# A helical minibinder against a grass beta-1,3-N-acetylglucosaminyltransferase family protein

The starting design was a 77-residue minibinder that laid its third and fourth helices across the loops of its target, a beta-1,3-N-acetylglucosaminyltransferase family protein from the PACMAD clade. All structures and binding effects described here were computed, and none has been tested experimentally.

Target sequence: METLKMVKNIALLLLLFSNSNPGNAAGACSLSDLAVTQAAVPSKANVYAVTVENRCICTQANVKLACDGFSSSVAVDPGVLSVDGKLCTLNGGRPIGMGPEYAVKFSYASPSQFAFKPVSSSIACS

Starting binder: PSREAVVAEAERLFERGERERIRRLFREYGLNVAAMDSDYDFIRANDPDPEKAARIFRKVAERAFEYEEARRRRAAQ

In silico complex, binder last:
């Protein structure tokens, strides 16, 4: 039982290594390195400040976020976030560099909070 | 040289605009040159203060070592 369990664990590890070899392993740049965080703005009801940070060493461009049904009662600069059907184009599609110094920031006003999950990007090192 | 020494050298080379020397340094240590080139162009275009830009580029060099170390560990399994 224990010997078979260890062999299964080793085989599972090898399968994970093989399955994740092209761009799926830890330390590979991926869309999940786009970190979306947001917080309610103090003293402003229904206003949320959003930060999108690229944590990958490679720049990411043409970033699309899921934003189905997105609406804001205050204008968001379309060069920062624009609606394209059920997706939003972030940063006008321009590249986002690594780290907090280059994070894209915007605020919106809505009774509903939107997750803005990343859907696609062009990663400049794959 | 230590990882910290290489990273510090990359920062100095960036501040001096010595891009080809950065490429050679990255190749010498097996670091991702394409990622470096992308970040170099981006930082140059978006951060005109040379000392600040070099400090940001230092973080690129640090991350490049993290990525290469992770890649080497996977390949050794």
């Amino acid at each position: 039982m224990e010997t078979l369990k260890m062999v299964k664990n080793i085989a599972l590890l090898l399968l994970l290594f093989s399955n994740s070899n092209p761009g799926n392993a830890a330390g590979a740049c991926s869309l999940s390195d786009l970190a979306v965080t947001q917080a309610a703005v103090p003293s402003k009801a229904n206003v949320y400040a959003v930060t999108v940070e690229n944590r990958c060493i490679c720049t990411q461009a043409n970033v699309k976020l899921a934003c189905d049904g997105f609406s804001s009662s205050v204008a968001v600069d379309p060069g920062v976030l624009s609606v394209d059907g059920k997706l939003c184009t972030l940063n006008g599609g321009r590249p986002i560099g690594m780290g907090p110094e280059y994070a894209v920031k915007f605020s919106y006003a809505s009774p509903s909070q939107f997750a803005f999950k990343p859907v696609s990007s062009s990663i400049a090192c794959s | 040289p230590s990882r910290e020494a290489v990273v510090a050298e990359a920062e100095r080379l960036f501040e001096r605009g010595e891009r080809e020397r950065i490429r050679r340094l990255f190749r010498e240590y097996g670091l991702n040159v394409a990622a470096m080139d992308s970040d170099y162009d981006f930082i140059r275009a978006n951060d005109p203060d040379p000392e600040k830009a070099a400090r940001i580029f230092r973080k690129v060099a640090e991350r490049a070592f993290e990525y290469e170390e992770a890649r080497r560990r996977r390949a050794a399994q």

From helix 3, binder Phe42 settled among target Thr59, Pro95, Ile96, Gly97 and Tyr102. Binder Ala35, Val60, Arg63 and Tyr67 gathered around target Ile57, while binder Lys59 formed a salt bridge with target Glu101. Each variant was made from the baseline, the best design up to that point, and compared with it. All swaps were in the binder.

## 1. p.Asp39Asn

Asp39, on helix 3, grazed target Ile57, Thr59 and Met98. With asparagine there, binding was predicted to persist about unchanged, and the swap was not kept. The amide, a donor that aspartate lacks, hydrogen-bonded to the backbone of target Ile57. Binder Tyr67 lost its packing against target Gly27, perhaps offsetting that gain.

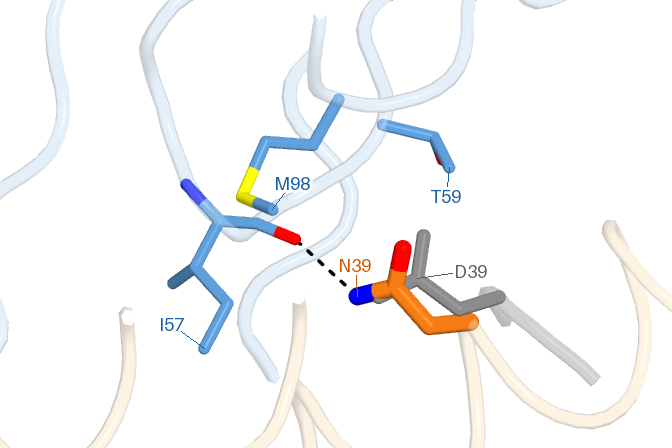
The p.Asp39Asn swap, with the old side chain in gray, the new one in orange, and target Ile57, Thr59 and Met98 in blue. Here and below, any dashes link polar atoms that lie close in one sampled model; the text follows the consensus of the predictions, so the two can differ.

## 2. p.Phe42Tyr

Phe42 lay against target Thr59, Tyr102 and the stretch from Pro95 to Gly97. The tyrosine variant was modelled as strongly affinity-lowering and was discarded. No reliable binding mode emerged, but the site may lack room or a partner for the added hydroxyl.

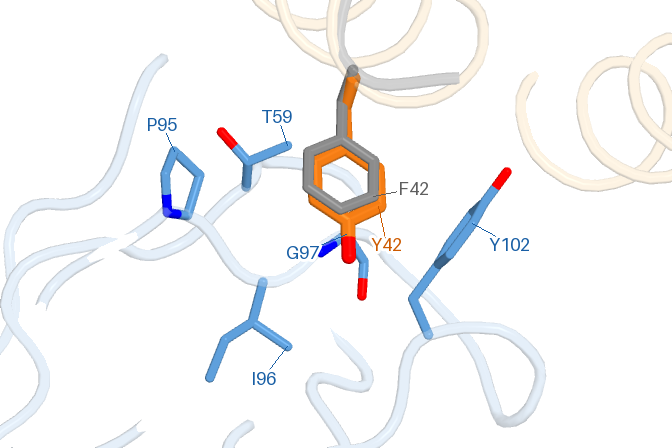
The p.Phe42Tyr variant laid onto the baseline pose, with target Thr59, Pro95, Ile96, Gly97 and Tyr102.

## 3. p.Val60Pro

Val60, within helix 4, rested on target Ile57. For the proline variant, predicted affinity declined steeply, and valine stayed. The binder could not be placed with confidence. Proline lacks a backbone amide hydrogen and probably disturbed the helix.

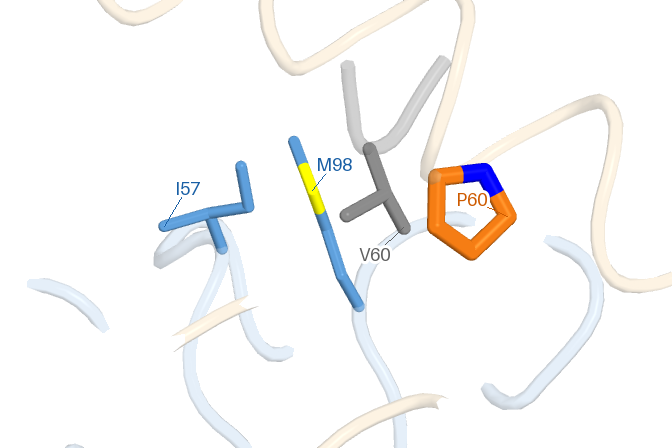
The p.Val60Pro swap beside target Ile57 and Met98.

## 4. p.Ile43Val

Ile43, on helix 3, leaned against target Tyr102. Shortening it to valine weakened predicted affinity, so the baseline stood. Valine still met Tyr102, and binder Tyr67 gained a hydrogen bond to target Asp33. The contacts therefore did not explain the loss, though valine may have covered the ring less fully.

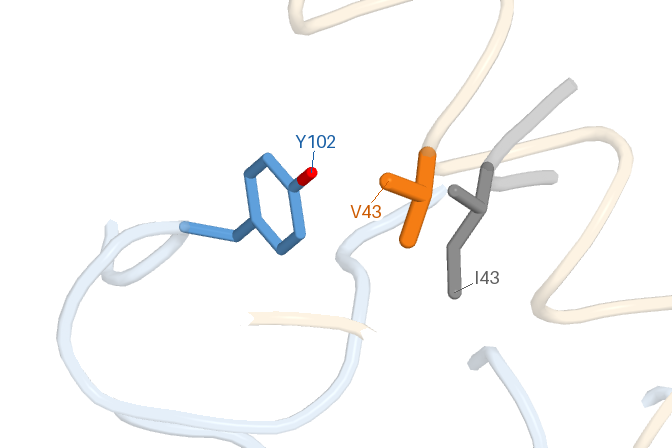
The p.Ile43Val swap beside target Tyr102.

## 5. p.Ile56Trp

Ile56, on helix 4, contacted target Glu101 and Tyr102. Computed affinity went sharply down with tryptophan, which was dropped. No convincing complex formed, plausibly because the indole was too bulky for the space.

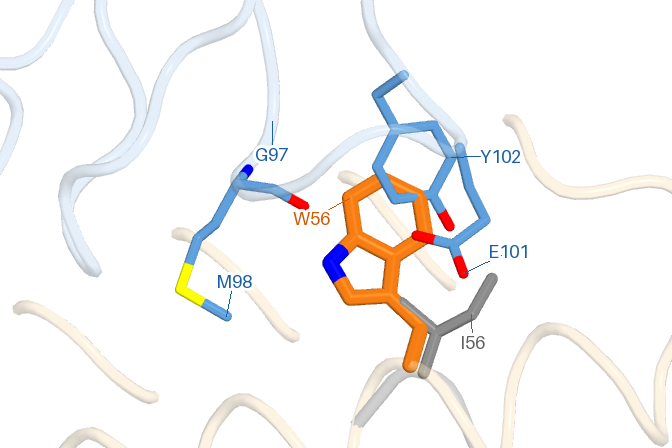
The p.Ile56Trp variant laid onto the baseline pose, with target Gly97, Met98, Glu101 and Tyr102.

## 6. p.Phe42Ser

This swap removed the ring that sat among target Thr59, Pro95 and Tyr102. With serine in its place, binding was expected to weaken greatly, and phenylalanine remained. The binder's position became uncertain; a small polar group presumably could not replace that broad nonpolar surface.

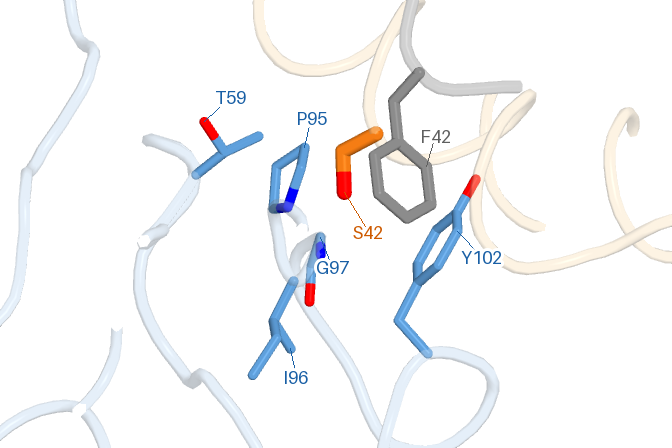
The p.Phe42Ser swap among target Thr59, Pro95, Ile96, Gly97 and Tyr102.

## 7. p.Arg74Ser

Arg74, near the end of helix 4, lay against target Phe17 and Ala25 and hydrogen-bonded to the backbone of Ala26. The serine variant was modelled as roughly affinity-preserving and was not adopted. Serine only brushed Ala26, suggesting that the arginine's peripheral contacts contributed little.

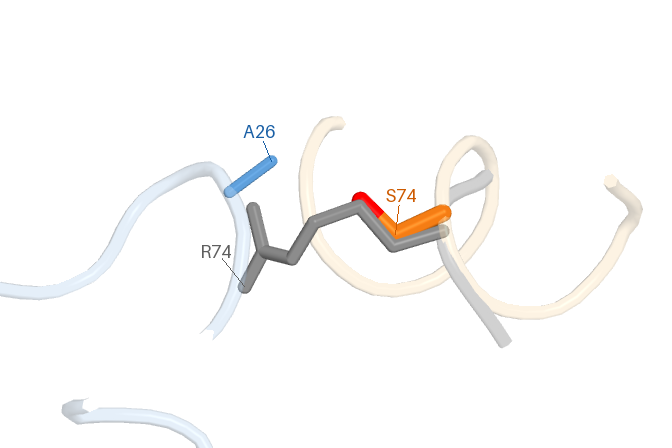
The p.Arg74Ser swap near target Ala26, with the old binder laid onto the new pose.

## 8. p.Ala70Phe

Ala70, on helix 4, made glancing contact with target Ala26 and Gly27. For the phenylalanine variant, predicted affinity fell heavily, and alanine was retained. The model gave no dependable arrangement. A lightly touching methyl group may have had too little space around it for a ring.

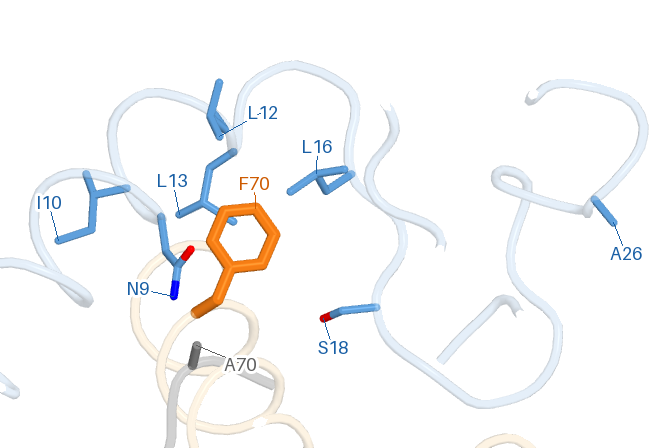
The p.Ala70Phe swap with target Asn9, Ile10, Leu12, Leu13, Leu16, Ser18 and Ala26.

## 9. p.Phe42Ile

Phe42 presented a flat ring to target Gly97, Tyr102 and their neighbours. Isoleucine greatly weakened predicted affinity and was set aside. With no trustworthy placement to inspect, the inference was that hydrophobicity alone could not substitute for the ring's shape and reach.

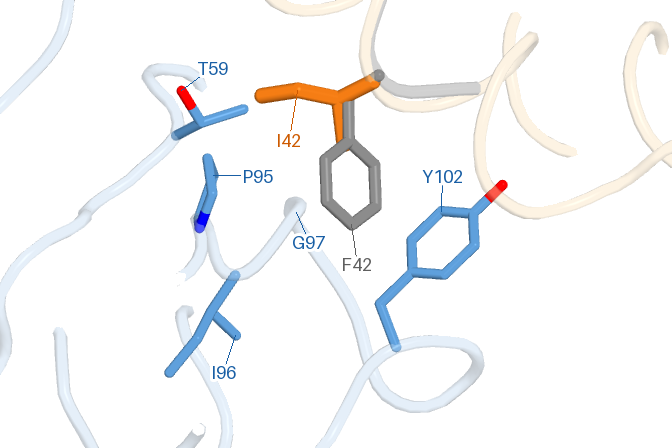
The p.Phe42Ile variant laid onto the baseline pose, with target Thr59, Pro95, Ile96, Gly97 and Tyr102.

## 10. p.Phe42Leu/p.Asn46Arg

Phe42 occupied the site beside target Tyr102, which binder Asn46 skimmed from one helical turn away. Computed affinity was far down for the pair, and neither swap was kept. The complex was left unresolved. Loss of the ring would fit the earlier results, but the long, charged arginine could also have contributed.

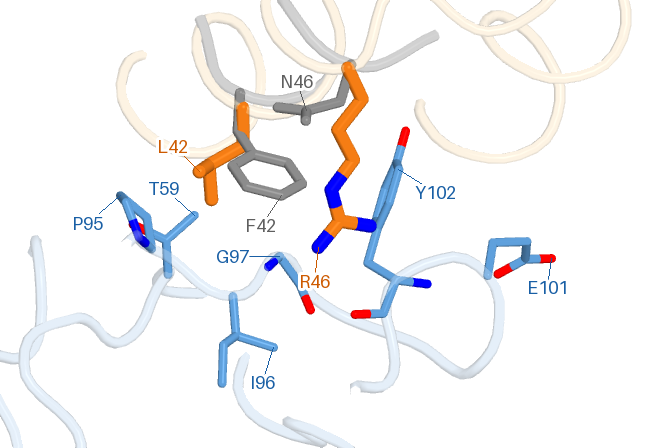
The p.Phe42Leu/p.Asn46Arg variant laid onto the baseline pose, with target Thr59, Pro95, Ile96, Gly97, Glu101 and Tyr102.

## 11. p.Ser38Tyr/p.Asp39Ile

On helix 3, Ser38 hydrogen-bonded to target Thr59, while Asp39 lightly met target Ile57, Thr59 and Met98. With both replaced, binding was expected to weaken severely, and the baseline stood. No credible docking emerged. Bulkier, greasier side chains may have suited these polar positions poorly, though their effects could not be separated.

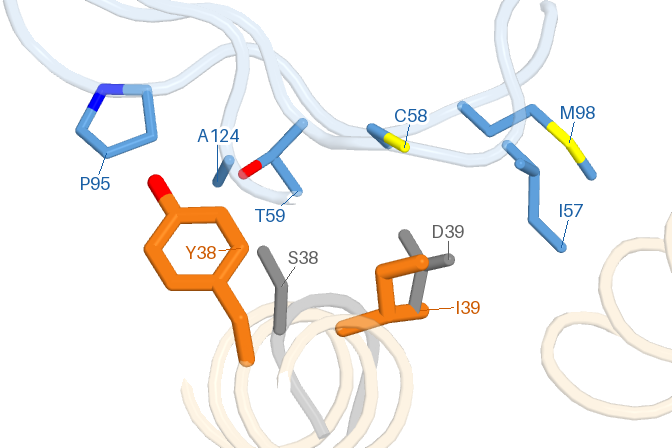
The p.Ser38Tyr/p.Asp39Ile variant laid onto the baseline pose, with target Ile57, Cys58, Thr59, Pro95, Met98 and Ala124.

## 12. p.Asp39Val/p.Arg74Phe

Asp39 bordered target Ile57, and Arg74 reached target Phe17, Ala25 and Ala26. The variant was modelled as strongly affinity-lowering and was rejected. Its binding mode was unclear. Valine is a poor helix former with no side-chain hydrogen bonds, and phenylalanine is far more rigid than arginine; either might have mattered.

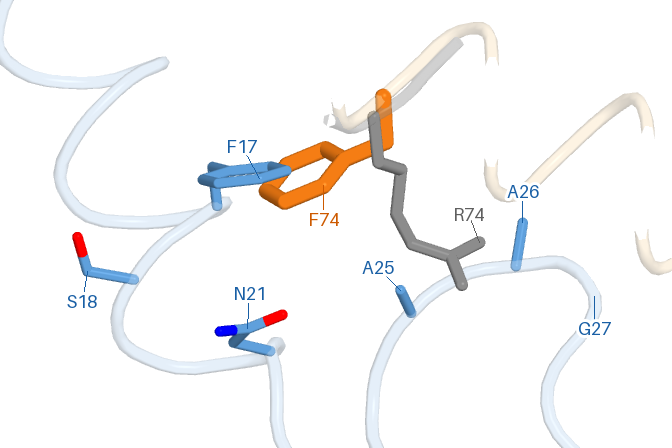
The p.Arg74Phe swap laid onto the baseline pose, with target Phe17, Ser18, Asn21, Ala25, Ala26 and Gly27.

## 13. p.Val60Leu

Val60 set its compact branch against target Ile57. For the leucine variant, predicted affinity declined, and valine stayed. Although larger, leucine made only faint contact with target Ile57 and Met98, suggesting that shape counted for more than volume.

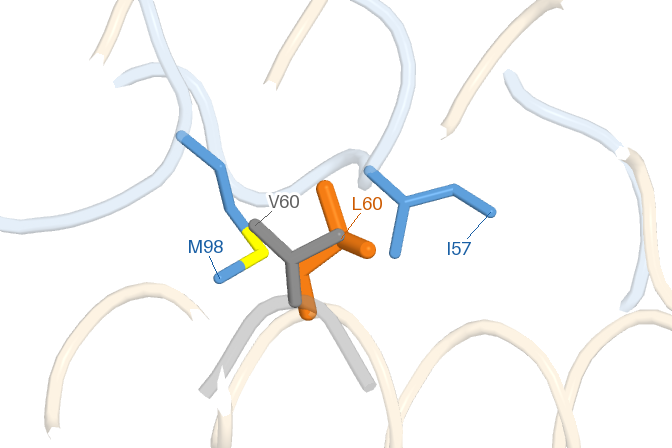
The p.Val60Leu swap beside target Ile57 and Met98.

## 14. p.Ala64Ser

Ala64, on helix 4, just reached target Ile57. Serine improved predicted affinity, and this variant became the baseline. Its own contact remained marginal. Elsewhere, binder Ala34 gained packing against target Cys125, while binder Val60 lost its packing against Ile57. The binder may have shifted subtly, but the contacts gave no clear explanation.

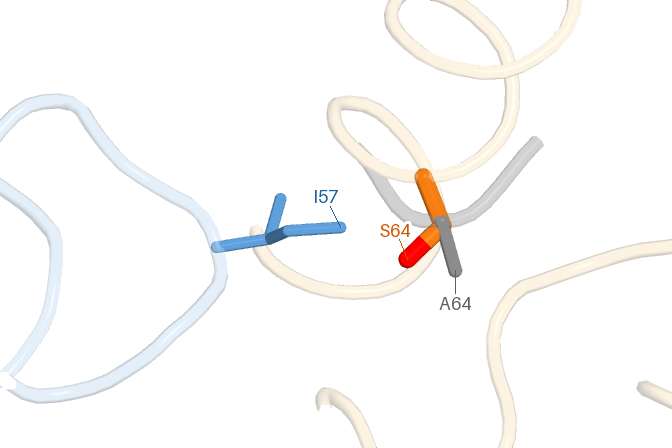
The p.Ala64Ser swap beside target Ile57.

## 15. p.Ser38Asp

In the baseline now carrying Ser64, Ser38 hydrogen-bonded to target Thr59. Computed affinity went up with aspartate, which was carried forward. Asp38 hydrogen-bonded to both the backbone and side chain of Thr59 and nestled against target Thr59 and Ala124. The carboxylate's fuller engagement probably outweighed the packing lost between binder Ala34 and target Cys125, and between binder Tyr67 and target Cys56.

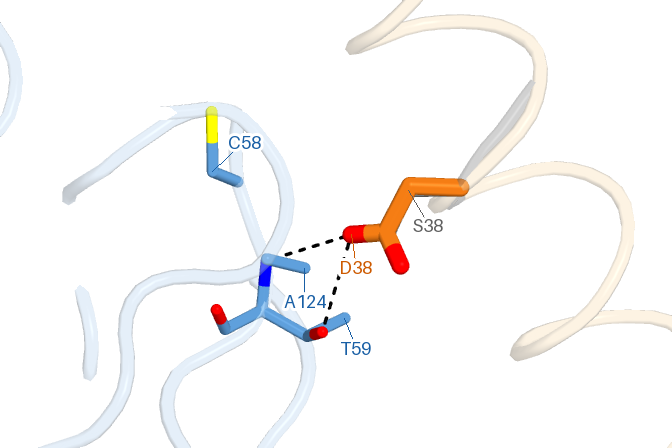
The p.Ser38Asp swap near target Cys58, Thr59 and Ala124, with the old binder laid onto the new pose.

## 16. p.Asp38Leu/p.Asp47Tyr

Asp38 held target Thr59, while Asp47, in a binder loop, touched and hydrogen-bonded to target Tyr102. With both swaps applied, binding was predicted to weaken greatly, so the aspartates remained. No reliable complex was obtained. Leucine could not supply the carboxylate's hydrogen bonds and tyrosine may have crowded Tyr102, but neither effect was isolated.

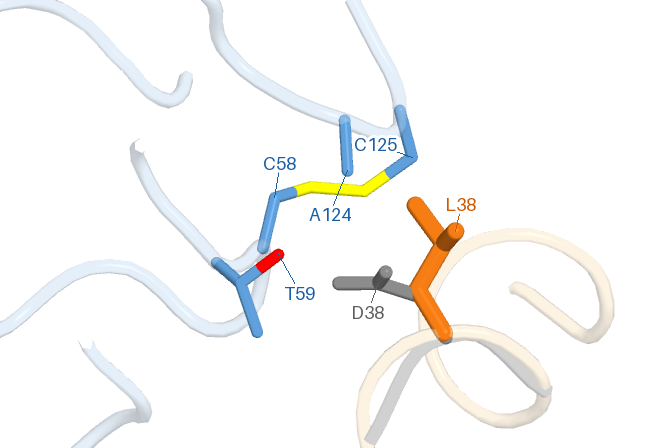
The p.Asp38Leu swap laid onto the baseline pose, with target Cys58, Thr59, Ala124 and Cys125.

## 17. p.Asp39Asn/p.Ser64Ala

Asp39 grazed target Ile57, Thr59 and Met98, and Ser64, here returned to alanine, brushed Ile57. The variant was modelled as affinity-enhancing and became the baseline. Binder Asn39 and Tyr67 each gained a hydrogen bond to the backbone of target Ile57, and binder Val60 regained its packing there. Tyr67 gave up a hydrogen bond to target Asp33.

Earlier, p.Asp39Asn alone had been neutral and serine had been preferred at position 64. The gain may therefore have depended on the neighbouring Asp38, and it could not be assigned to either swap.

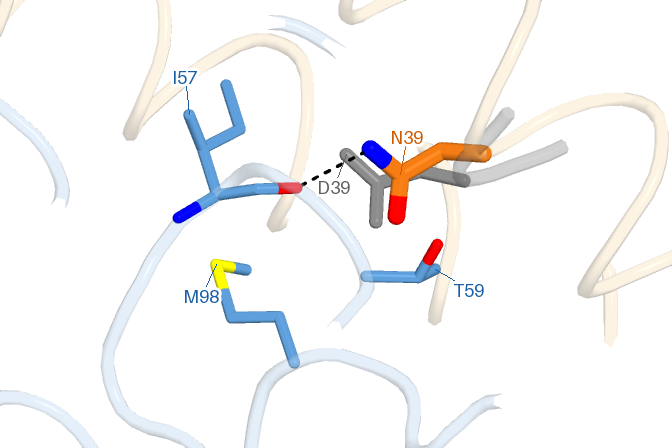
The p.Asp39Asn swap beside target Ile57, Thr59 and Met98.

## The final design and what the target favored

Variant 17 was the best overall. It differed from the start only by p.Ser38Asp/p.Asp39Asn, yet was predicted to bind far better, with a confidently modelled interface.

Final binder: PSREAVVAEAERLFERGERERIRRLFREYGLNVAAMDDNYDFIRANDPDPEKAARIFRKVAERAFEYEEARRRRAAQ

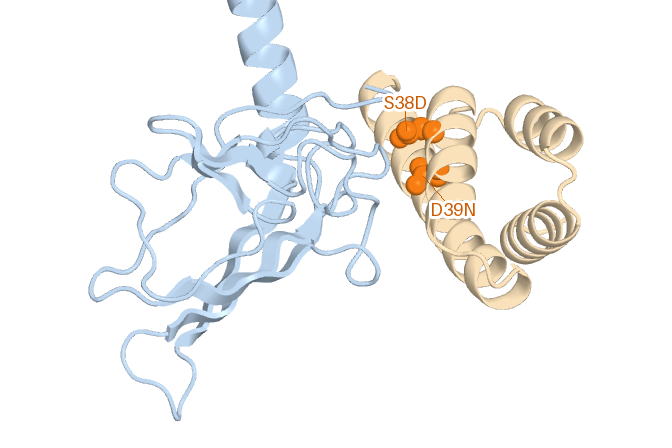
The final complex, with the target in pale blue, the binder in pale orange, and the side chains changed by p.Ser38Asp/p.Asp39Asn as orange spheres.

The predictions favored a closely fitted nonpolar core. Binder Phe42 occupied the site formed by target Thr59, Pro95 to Gly97 and Tyr102, and every variant replacing it fared far worse. Isoleucines at binder positions 43 and 56 suited target Tyr102, and valine at 60 suited target Ile57. Binder Ala35, Lys59, Arg63 and Tyr67 also made contacts but were never varied, and Asp47 was changed only in a pair.

Beside that core, the predictions favored short polar side chains able to reach the target's loop backbone: aspartate at binder position 38 for Thr59 and, in its company, asparagine at 39 for Ile57. Binder position 64 accepted alanine or serine depending on context, and 74 tolerated serine. The models argued against proline at 60, large rings at 56 or 70 and, on the evidence of paired swaps only, hydrophobic replacements at 38 and 39.